Q: The target is an LprI family lysozyme inhibitor from Thermomonas sp., possibly a single domain, and the binder is a 66-residue minibinder.

Target sequence: MKTLALLLLLLVAGHAAAGDELRCNPDGSQSEMNMCALDDFAAADKALNVMYRDVMACSAGNPVFVGKLKDAQRQWIRFRDAELAARFPVGPGEDERIVYGSMHPLLFYGEKTRLTRERTLQLRTYIEDVERNTHCDRSLLKEPGNYHAEDR

Starting design: EPDLEAYRAAFRIARQDFRLWYFFSRAAAALEAGDPEAYEEQMRRFRDAYERHGGNARATFEELRR

Folding the sequences together gives this model.
Amino acid sequence: MKTLALLLLLLVAGHAAAGDELRCNPDGSQSEMNMCALDDFAAADKALNVMYRDVMACSAGNPVFVGKLKDAQRQWIRFRDAELAARFPVGPGEDERIVYGSMHPLLFYGEKTRLTRERTLQLRTYIEDVERNTHCDRSLLKEPGNYHAEDR
Amino acid sequence: EPDLEAYRAAFRIARQDFRLWYFFSRAAAALEAGDPEAYEEQMRRFRDAYERHGGNARATFEELRR
Repeated sequence: MKTLALLLLLLVAGHAAAGDELRCNPDGSQSEMNMCALDDFAAADKALNVMYRDVMACSAGNPVFVGKLKDAQRQWIRFRDAELAARFPVGPGEDERIVYGSMHPLLFYGEKTRLTRERTLQLRTYIEDVERNTHCDRSLLKEPGNYHAEDR
Repeated sequence: EPDLEAYRAAFRIARQDFRLWYFFSRAAAALEAGDPEAYEEQMRRFRDAYERHGGNARATFEELRR
């Protein structure tokens, strides 16, 4: 899973640079705050994956919807990555570490988290019968996720 | 340092709610770009709105997006 692999890569790099003390501290250094943003994205990615799996599971009786949602999710991931590239542009031959300062990981992963949490709330509407356009049979959810992380 | 505390306090608020993150990130980006006056104004507006609405993220968002 990309989120787990990303966290492992960052932990290894952080461990080598700062020993075993570099971790999220929102009252710490910029580097420690940057770790909070990475942790926030890891949690947001997990919440998105849980929501997506629950929507797919409760919608299994409608294979057309399932196929369409799979495609929509692939396109959304591509959109998210393109949006981040537009907000934090790095030109050909440029080095991201030179173009941006020490706040960049915080801003980049904070924005990635924002987009991911927003998508999770969009997917949530397929489970909740708020719009009367759900394809979800909630009786098919054995262990539904916790969808309450953020209030609309 | 007061400025550092304000920065950290705003980060703790904004990281909890995706509607607020945009406004915090604009302020932080201004500081990184070497515009401390824009940073101070944007951070002040963010925090004043948040306090004015008693920490309600949706109400804070609706004010700030205007």

How does the binder sit?

A: All structures and binding effects here are predictions from computer models, not measurements. The binder mainly uses its first two helices. From helix 1, Y7, R8, F11, K-like long basic side chains at 12 and 15 (both arginine) and their neighbors face the target stretch from P26 to D40. From helix 2, F18, W21, F24, L31 and E32 lie along the target from G101 to L121. The binder's R19 and R58 reach the target's C-terminal tail. This design is the first reference.

Q: What does R12I do?

A: It is predicted to destabilize the complex severely. In helix 1, R12 rests against the target's P26 and forms a salt bridge with its D27. Isoleucine is short, branched and uncharged, so it cannot supply that bridge. The variant has no reliable pose, leaving the lost charge a likely but unconfirmed cause.

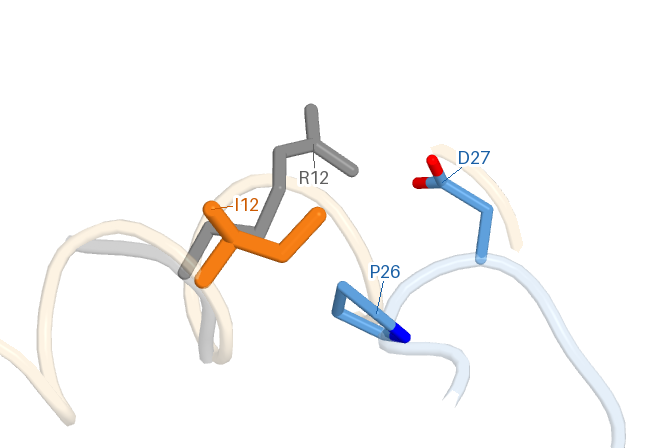
R12I near target P26 and D27, overlaid on the reference pose, with the old side chain gray, the new one orange and target residues blue. Each close-up shows one of several predicted models, with close polar atoms joined by dashes; some don't hold up in repeat predictions, and the text doesn't count them.

Q: How about R15K/F18R/E32D?

A: A large reduction in affinity is expected. In the reference, R15 pairs with the target's D40, F18 lies against its R114, R117, E118 and L121, and E32 hydrogen-bonds to the backbone of its G101. The mutations shorten two charged side chains and put a positive charge beside two target arginines. No dependable pose emerges, and the blame cannot be divided.

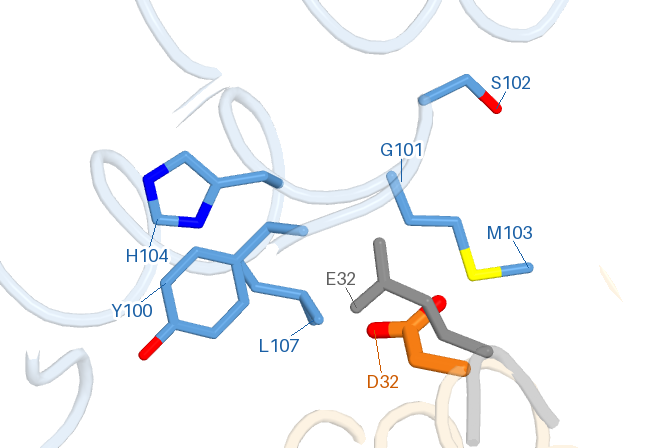
E32D overlaid on the reference pose, near target Y100 to H104 and L107.

Q: And R58E?

A: This mutation is predicted to destabilize the complex. From helix 4, R58 touches the target's terminal R152 and hydrogen-bonds to its backbone. Glutamate cannot donate that bond and makes no lasting contact with the target, which may explain the loss.

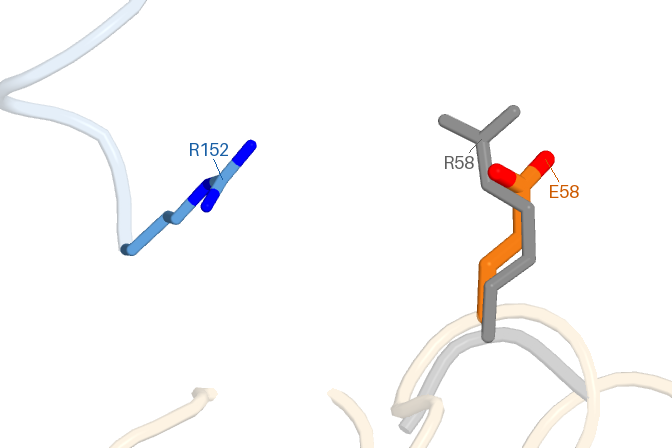
R58E beside target R152.

Q: What happens with F18Q?

A: Affinity is expected to fall. The F18 ring, early in helix 2, spans the target's R114, R117, E118 and L121, whereas glutamine touches only R114. The binder's R58 also stops leaning on the target's R152. Those charged target residues have long hydrocarbon stems, which probably suit a broad ring better than a polar amide.

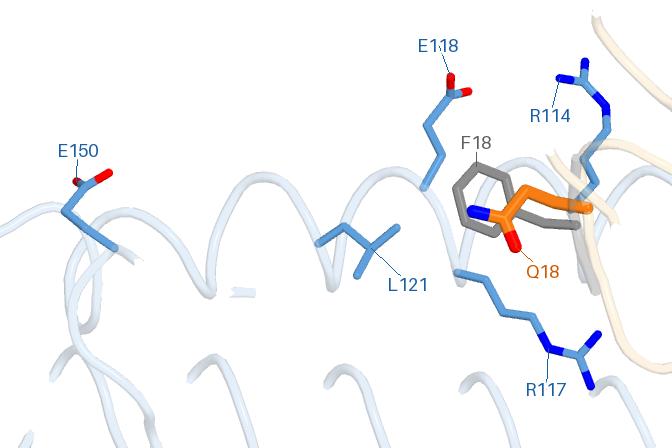
F18Q with target R114, R117, E118, L121 and E150.

Q: What about R8Y?

A: The complex is predicted to be strongly destabilized. In helix 1, R8 hydrogen-bonds to the backbone of the target's D27 and G28 and lies against D27 and M33. A stiff tyrosine with one hydroxyl probably cannot replace arginine's several donors, though the variant yields no trustworthy pose to check.

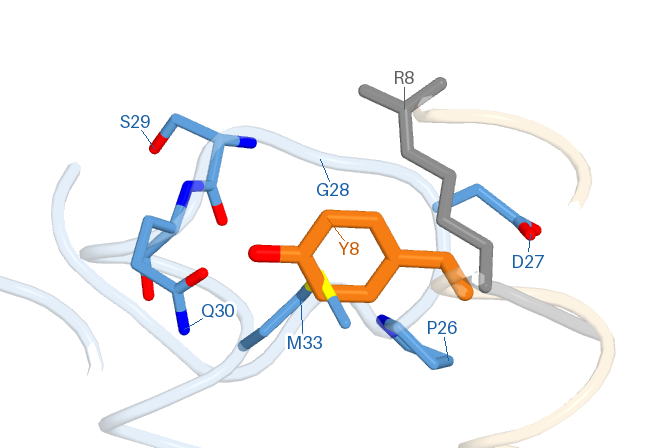
R8Y overlaid on the reference pose, near target P26 to Q30 and M33.

Q: And R8Y/F11Y/A28F?

A: Together they are expected to reduce affinity sharply. Beyond the change at R8, a hydroxyl is added to F11, which sits among the target's nonpolar P26, M33, C36 and L106. A bulky ring also replaces A28, which only grazes the target's M103 and L107. The pose is unresolved. Since R8Y alone has a similar predicted effect, this says little about the other two.

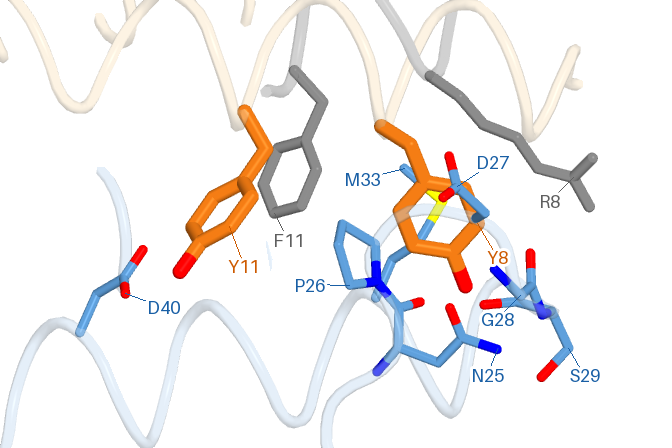
R8Y and F11Y overlaid on the reference pose, near target N25 to S29, M33 and D40.

Q: What does Y22P do?

A: It is predicted to stabilize the complex, and the variant becomes the reference. In helix 2, Y22 hardly reaches the target's R114. Proline settles against that residue, while the binder's W21 loses contact with it. Proline often disrupts helices, but here its compact ring may fit more closely. This exchange of contacts does not fully explain the gain.

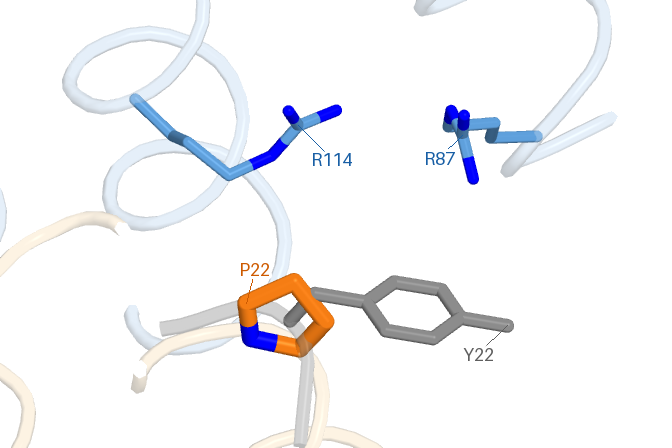
Y22P with target R87 and R114.

Q: How does R12L/F18E/S25L fare?

A: Expected affinity drops steeply. L12 still touches the target's P26 but cannot bridge to D27, and E18 retains only R114 from the patch that phenylalanine covers. In helix 2, L25 meets the target's L107 and E111, where serine just brushes L107. The binder's W21 and R15 add contacts, but R8 loses its bond to the target's D27 backbone, and F11 and E32 each lose some packing. The new contacts apparently cannot offset the losses, though no single mutation can be blamed.

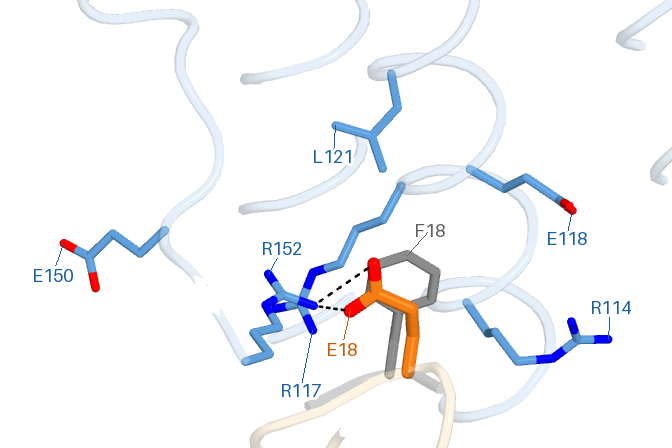
F18E with target R114, R117, E118, L121, E150 and R152.

Q: What about R12K?

A: Lysine is expected to enhance affinity, so it joins Y22P in the reference. K12 keeps both the contact with the target's P26 and the salt bridge to D27, and the binder's W21 regains the target's R114. A long, positive side chain seems to suit this site, but its contacts do not show why lysine does better than arginine.

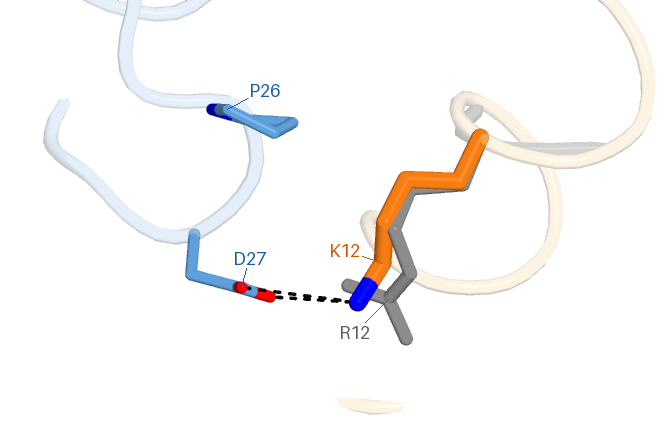
R12K with target P26 and D27.

Q: And F46L?

A: Predicted stability is essentially unchanged, and the reference stays as it is. Position 46 is in helix 3, and neither side chain holds a contact with the target. Elsewhere, the binder's Y7 gains packing against the target's Q30, and W21 and F24 against its L107, while E32 loses its bond to the G101 backbone. These shifts may cancel out.

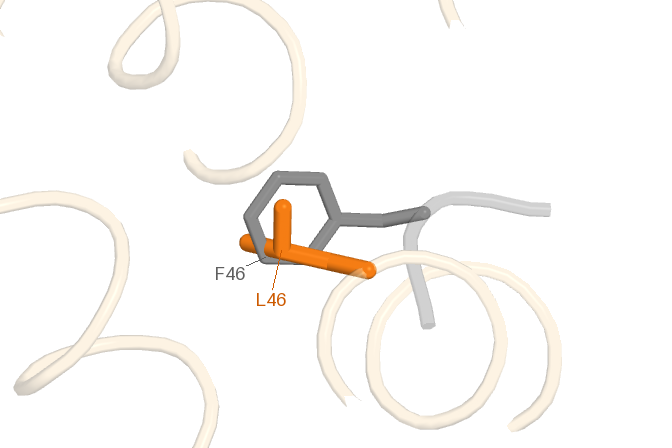
F46L, with no target residue close enough to be drawn.

Q: What happens with F18K?

A: It is predicted to destabilize the complex greatly, and no reliable pose is found. Lysine removes the ring that covers the target's R114, R117, E118 and L121, and brings a positive charge near the two arginines. Repulsion on top of lost packing could explain why the predicted penalty is larger than for neutral glutamine.

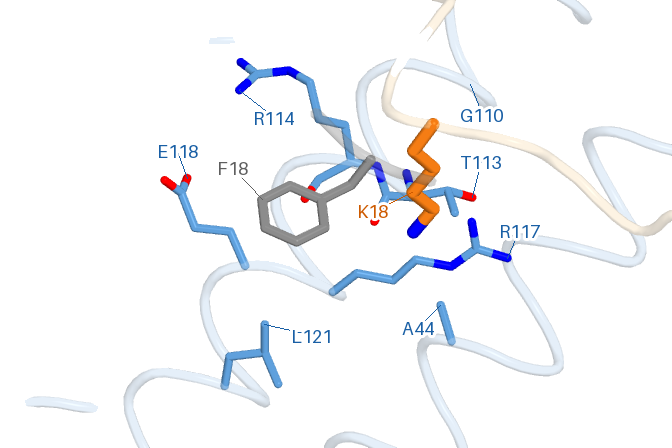
F18K overlaid on the reference pose, near target R114, R117, E118 and L121.

Q: How about K12M?

A: A major loss of affinity is expected. Methionine still rests on the target's P26, but the salt bridge to D27 disappears. The binder's W21 also leaves the target's R114, and E32 switches its backbone bond from G101 to S102. Methionine resembles lysine in length and flexibility, so this points to the charge as what matters, in line with the isoleucine and leucine variants.

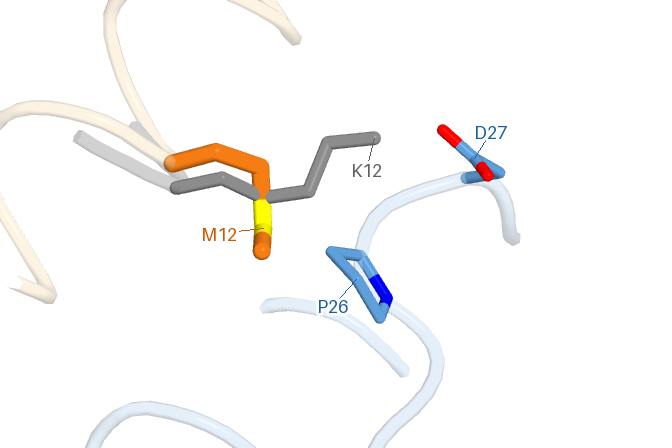
K12M with target P26 and D27.

Q: What does P2L/A6G/L31F do?

A: The combination is predicted to stabilize the complex, and all three are carried into the reference. In the N-terminal loop, L2 reaches the target's M103, which proline does not hold. F31 in helix 2 keeps leucine's contact with that same methionine, now with an aromatic ring. Position 6 in helix 1 makes no steady contact before or after. The binder's Y7 also gains packing on the target's Q30, A28 on L107, and E32 adds a bond to the S102 backbone. Fuller nonpolar cover of M103 is a plausible cause, but no mutation is isolated.

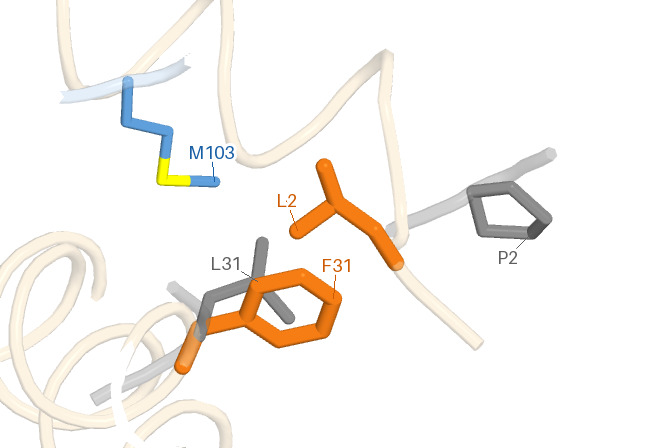
L31F and P2L around target M103.

Q: And F11M?

A: This is expected to reduce affinity drastically. From helix 1, F11 fits among the target's P26, M33, C36 and L106. Methionine is also hydrophobic, but it is narrow and flexible, so the site may need the shape of a flat ring. Without a credible pose, that remains an inference.

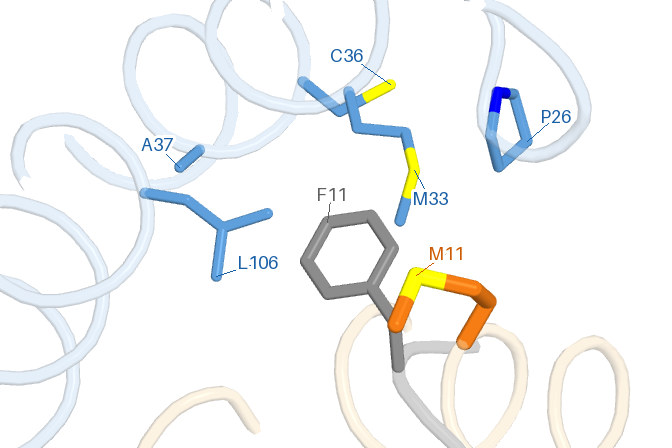
F11M overlaid on the reference pose, near target P26, M33, C36, A37 and L106.

Q: What about F11H?

A: Strong destabilization is predicted, again with an uncertain pose. Histidine offers a flat ring, but a smaller and more polar one, whose nitrogens would probably lack partners among those nonpolar target side chains. Taken with methionine, it suggests the site needs both shape and hydrophobicity.

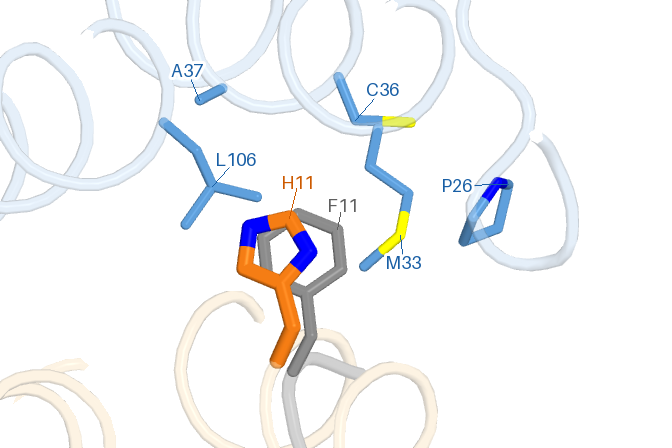
F11H overlaid on the reference pose, near target P26, M33, C36, A37 and L106.

Q: How does F11L/Q16E/E32S fare?

A: The variant is expected to have far lower affinity, and its pose shifts. L11 keeps the target's M33 and L106 but loses P26 and C36. In helix 1, E16 gives up glutamine's faint contact with the target's R117. E32 bonds to the backbone of the target's G101, S102 and M103, whereas the shorter serine bonds only to that of Y100. The binder's Y7 also loses packing on the target's Q30. Several anchors change together, so their shares are unknown.

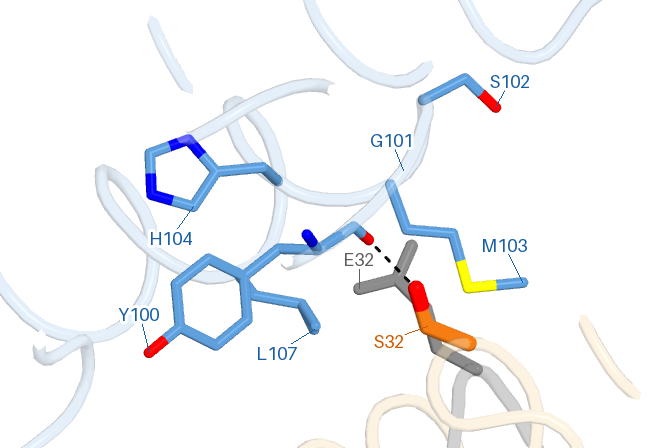
E32S with target Y100 to H104 and L107.

Q: Which design is best overall?

A: The one carrying P2L/A6G/R12K/Y22P/L31F. It has a confidently modelled interface and is predicted to form a much more stable complex than the starting design.

Final design: ELDLEGYRAAFKIARQDFRLWPFFSRAAAAFEAGDPEAYEEQMRRFRDAYERHGGNARATFEELRR

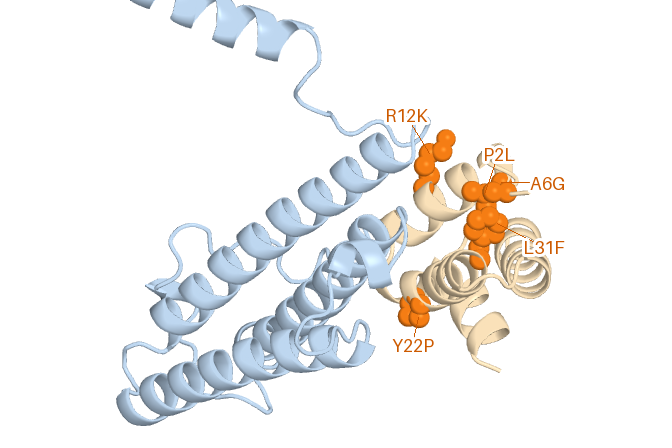
The whole final complex, with the target pale blue, the binder pale orange and side chains that differ from the start as orange spheres.

Q: What does this target want from a binder?

A: The predictions favor phenylalanine at binder position 11, among the target's P26, M33, C36 and L106, and at 18, across its R114, R117, E118 and L121. They favor a positive charge at 12, preferably lysine, for the target's D27, and arginine at 8 for the D27 and G28 backbone. Proline is favored over tyrosine at 22, beside the target's R114.

Nonpolar L2 and F31 around the target's M103 are supported only as a set with G6. R15 pairing with the target's D40 and E32 bonding to its G101 to M103 backbone look worth keeping, though neither is changed alone. Y7, W21 and F24 add packing but are untested. Arginine is favored over glutamate at 58 in the starting design, although its contact with the target's tail is absent from the final interface.

The predictions argue against uncharged residues at 12, tyrosine at 8, smaller or more polar side chains at 11, and polar or charged ones at 18.